Substitutions in a minibinder against a bacterial nitrogen regulatory IIA protein

The starting design was a 91-residue minibinder that laid two helices against its target, the nitrogen regulatory IIA component of the bacterial phosphotransferase system.

Target sequence: MIEQMLKPEYIINDVEIPSKTKEDAIKKISEICSEKQPLNEKELSKSFLKREKIDSTGFGNHIAIPHAKIKKLKSPMISIIRFKEEINWNSIDEKPVKVAIALVMPYSDEQNMHLKIISKFARNLVNEDFLNKLIKEKDSKKLYKYIIEKLGE

Starting binder sequence: MTEEEKEERKEFLKYIIIILIIIYTAAADIILDYIDDNEDDDDDDDDEDDDGDDDDDDEVKDEVDEIIKQLSRQRRQLYKDVMEEIKQVEQ

On the first helix, binder I18, I21, I22 and A26 covered a patch formed by target F59, L115, S119 and A122, while the acidic D29 and D36 met target H114 and K50. The second helix presented S72, R75 and R76 to target D55. All structures and effects described here came from computation, not experiment. Each step made substitutions in the parent, the best binder up to that point.

The first step combined L32N and S72R, and predicted affinity increased. Binder N32 still touched target R51 and I54 but left K50. Where serine had hydrogen-bonded to target D55, the longer arginine reached the backbone of target K53 and I54, probably using the carbonyls exposed at the end of that helix. Binder D29 also picked up target R51 and H67. This step could not apportion the credit, and both substitutions passed into the new parent.

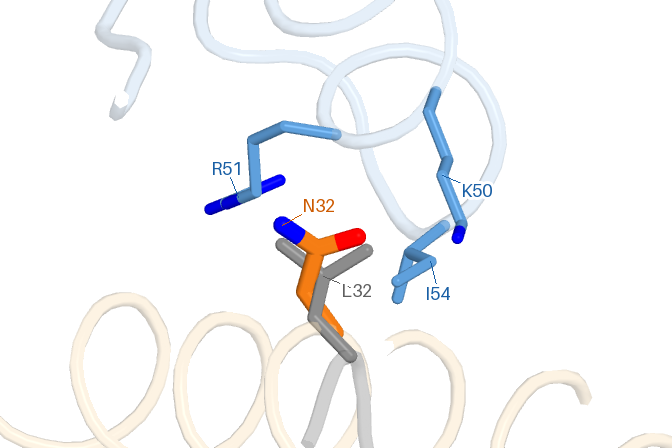
L32N beside target K50, R51 and I54, with the old side chain in gray, the new one in orange and target residues in blue. The close-ups each come from a single predicted structure, whose polar contacts are dashed; the text goes by what most predictions agree on, which may be fewer bonds.

With D29A, computed binding went down sharply. The aspartate had formed a salt bridge with target R51 and hydrogen bonds to H67 and H114, whereas alanine only grazed R51. A carboxylate seems well suited to this cluster of basic and hydrogen-bonding groups, and a methyl group could not replace it. D29 was kept.

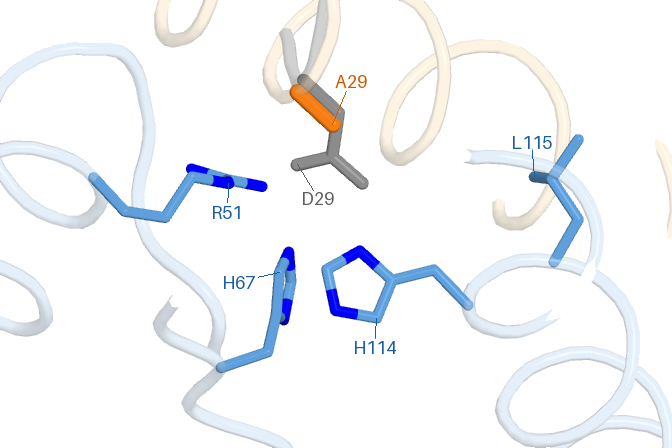
D29A with target R51, H67, H114 and L115.

R72I was predicted to bind more weakly. Isoleucine rested against target D55, but its hydrocarbon side chain could not donate hydrogen bonds to the backbone of K53 and I54. This suggested that the arginine had contributed to the earlier gain, and it stayed.

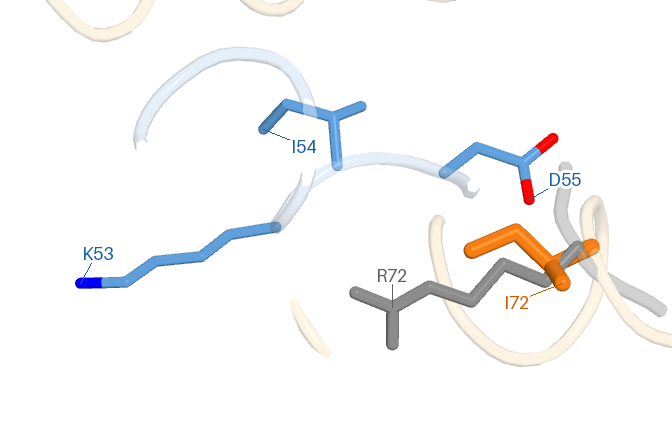
R72I with target K53, I54 and D55.

Together, D36Y and E39Q left predicted affinity about the same. Binder position 36 traded a salt bridge with target K50 for contact with target Y107. E39 had no stable partner in this parent, and glutamine merely brushed K50. Either the exchange was even or the salt bridge was worth little. Neither substitution was adopted.

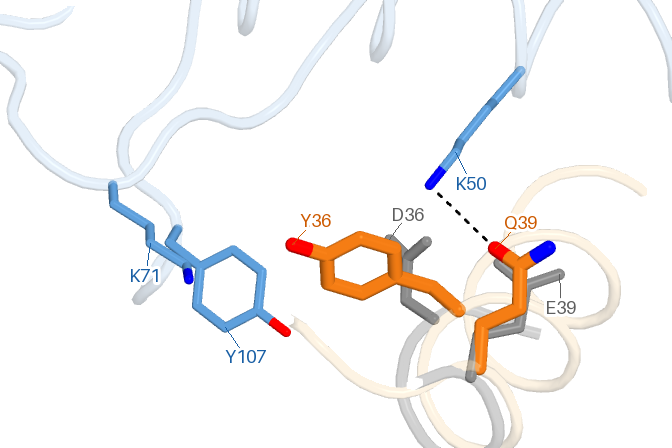
D36Y and E39Q with target K50, K71 and Y107.

D33E made no appreciable difference to computed binding. Both acids formed a salt bridge with target K69, whose flexible side chain presumably accommodated the extra methylene. The parent retained D33.

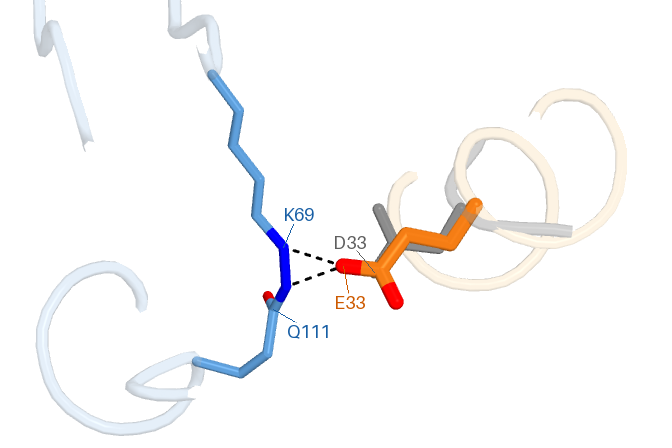
D33E with target K69 and Q111.

Pairing A26G with I31K gave a large predicted loss. In the parent, A26 had touched target L115 and I31 had touched target I54. The variant could not be placed reliably on the target, so its contacts were unknown. Glycine can loosen a helix, and lysine brings a charge to a nonpolar contact, but either or both could have been responsible. The pair was discarded.

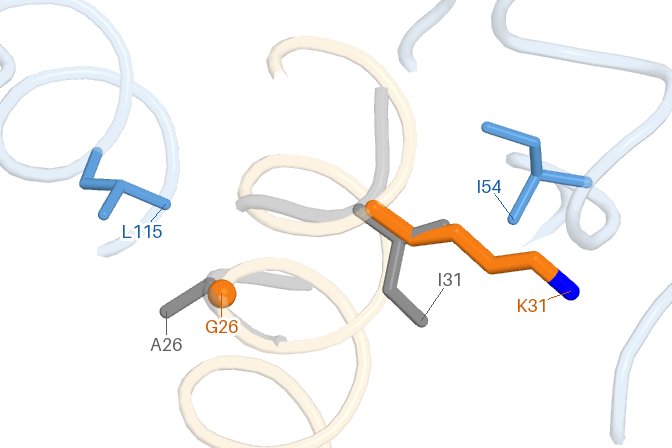
I31K and A26G with target I54 and L115.

At the next step, I21F, predicted affinity increased greatly. Isoleucine had contacted only target F59, while phenylalanine also reached I65 and I118. The broad aromatic ring probably filled this hydrophobic pocket more completely. On the second helix, binder R75 gained hydrogen bonds to the backbone of target S56 and G58, and R76 gained a salt bridge with D55 while releasing the backbone of N90 and S91. This design became the parent.

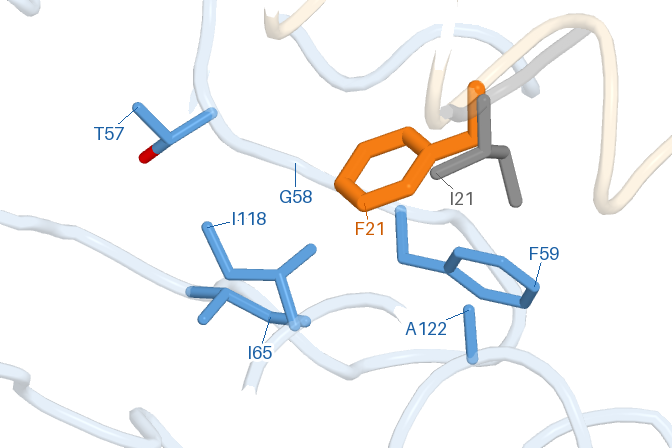
I21F with target T57, G58, F59, I65, I118 and A122.

Computed binding held level with I22V. The shorter valine lay against target S119 just as isoleucine had, so the extra carbon appeared dispensable. The parent was unchanged.

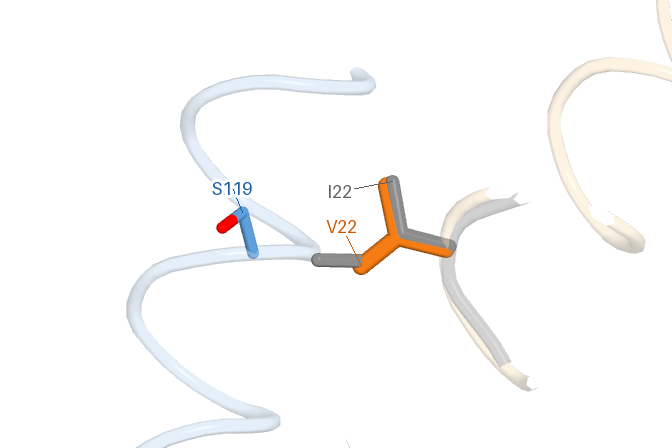
I22V beside target S119.

D42I was likewise neutral in the prediction and was not retained. Neither side chain at this binder loop position made lasting contact with the target.

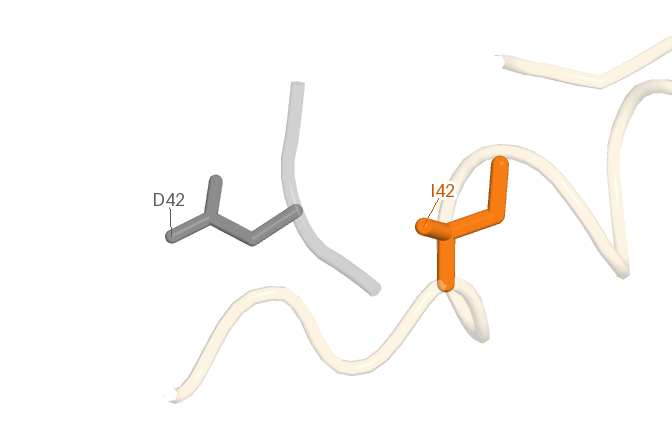
D42I, with the old binder laid onto the new pose and no target residue near enough to draw.

Combining N32I and D40A left predicted affinity essentially unchanged. Isoleucine added target K50 to the R51 and I54 contacts of asparagine, while binder position 40 stayed clear of the target. Binder D29 lost its bonds to target R51 and H67 but stayed with H114, so extra packing may have offset lost polar contacts. The pair was not taken forward.

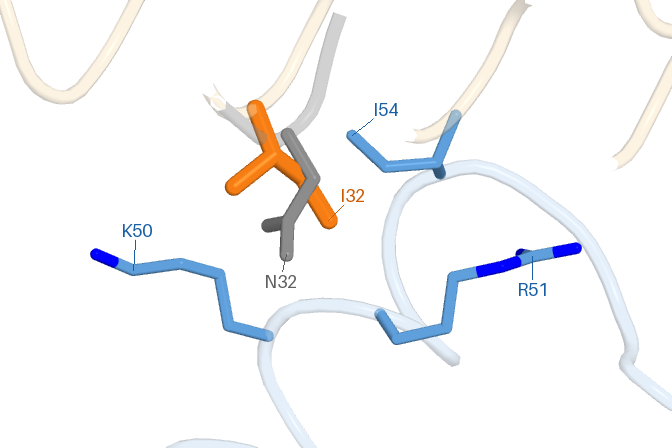
N32I with target K50, R51 and I54.

Y15L did not shift computed binding appreciably. Although it sat on the binder's first helix, neither tyrosine nor leucine engaged the target consistently, and Y15 remained.

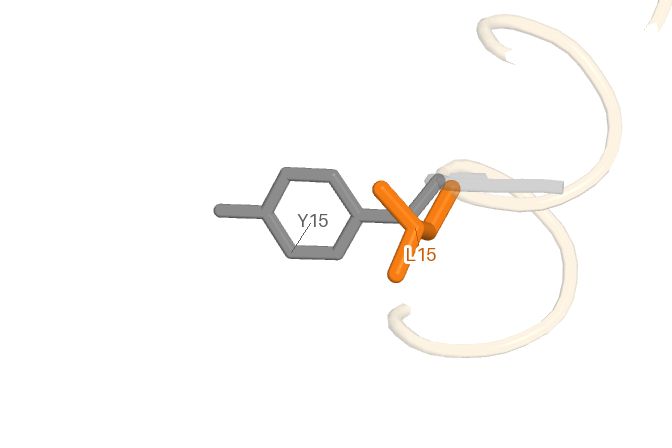
Y15L, with no target residue near enough to draw.

F21L was predicted to destabilize the complex. Leucine kept target F59 and touched I92, but lost I65 and I118. Binder R75 and R76 also lost their bonds to target G58 and D55, respectively. Like isoleucine before it, leucine appeared too small to span the pocket, so F21 stayed.

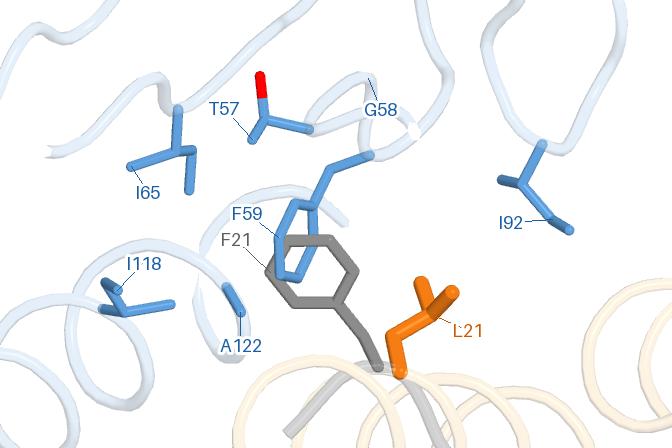
F21L with target T57, G58, F59, I65, I92, I118 and A122.

E48Y produced neither a predicted gain nor a loss. This binder loop position had no persistent target partner with either residue, and the substitution was dropped.

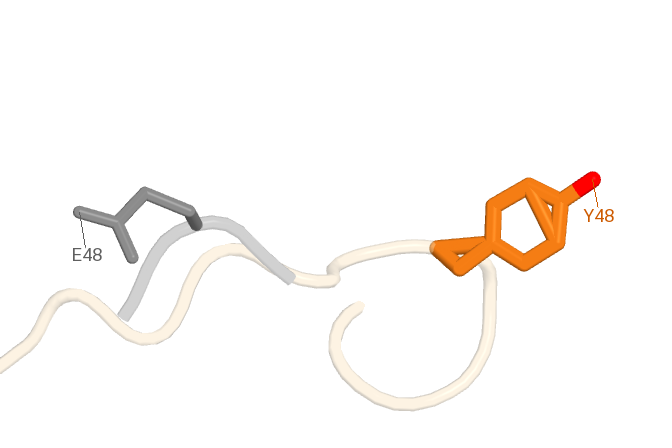
E48Y, with the old binder laid onto the new pose and no target residue near enough to draw.

When I68W and L71V were made together, computed binding went down. Tryptophan kept the contact with target I54 and added a hydrogen bond to its backbone, but valine no longer reached target D55 as leucine had. Binder R72 and R75 also lost backbone bonds to target K53 and S56. The reshaped helix face may have seated those arginines less well, though neither substitution was tested alone. The parent stood.

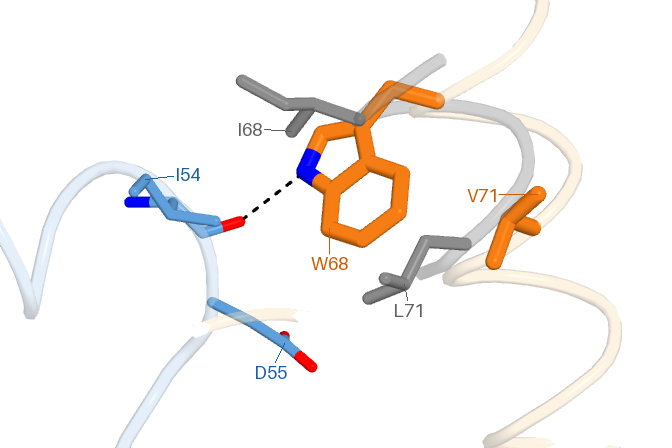
I68W and L71V with target I54 and D55.

D36R with R75I brought a large decrease in predicted affinity. R75 had made a salt bridge with target D55, hydrogen-bonded to the backbone of S56 and G58, and leaned on I92; isoleucine kept none of this. Meanwhile, binder position 36 gave up its salt bridge with target K50 and, although it touched Y107, put a positive charge near K69. Lost bonds and repulsion were both plausible causes, and both substitutions were set aside.

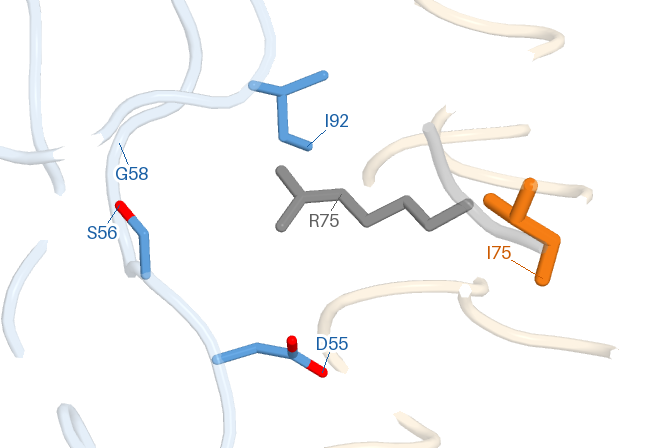
R75I with target D55, S56, G58 and I92.

The combination of F21I and R72L was predicted to bind much more weakly. Binder position 21 again touched only target F59, and leucine at 72 lay against target D55 without arginine's backbone hydrogen bonds. This agreed with the earlier single substitutions at both positions, although their shares here could not be separated. The parent kept F21 and R72.

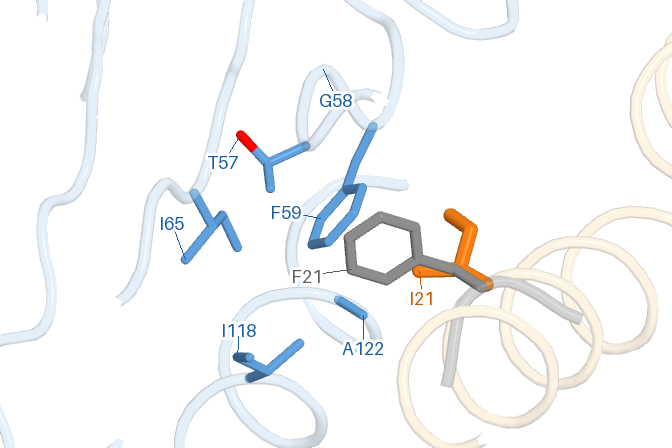
F21I with target T57, G58, F59, I65, I118 and A122.

With E39K and D46N, computed binding stayed about level. Lysine lost the salt bridge that E39 made with target K50 in this parent, and binder loop position 46 remained out of contact. That salt bridge therefore seemed to add little. Neither substitution was kept.

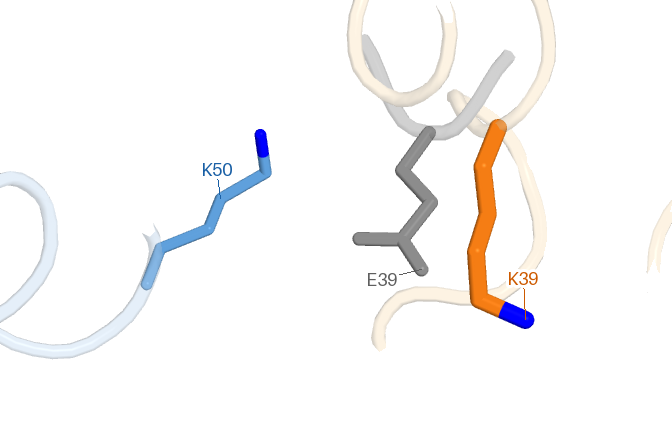
E39K beside target K50.

The best design overall carried I21F, L32N and S72R. It was predicted to bind much more tightly than the starting design, with a confidently modelled interface.

Final binder sequence: MTEEEKEERKEFLKYIIIILFIIYTAAADIINDYIDDNEDDDDDDDDEDDDGDDDDDDEVKDEVDEIIKQLRRQRRQLYKDVMEEIKQVEQ

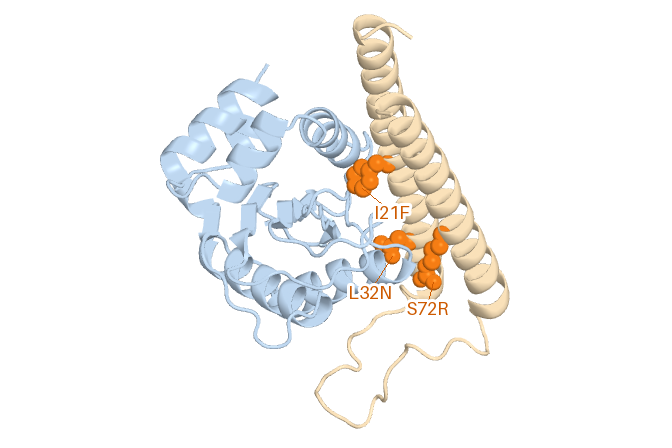
The whole final complex, with the target in pale blue, the binder in pale orange and the side chains that differ from the start as orange spheres.

The predictions favored an aromatic ring at binder position 21, filling the pocket of target F59, I65 and I118, and an aspartate at 29, facing target H114, R51 and H67. They also favored arginine at 72, donating hydrogen bonds to the backbone of target K53 and I54. Evidence from paired substitutions, which was less certain, supported keeping R75 beside target D55, S56 and G58, along with the nonpolar contacts of binder A26, I31, I68 and L71.

Binder positions 22, 32, 33 and 39 tolerated the alternatives tried, and changes away from the interface offered no predicted gain. The things to avoid, on these predictions, were smaller aliphatic side chains at 21, removal of the acid at 29, hydrocarbon replacements for the arginine at 72 and probably at 75, and possibly a positive charge near target K69.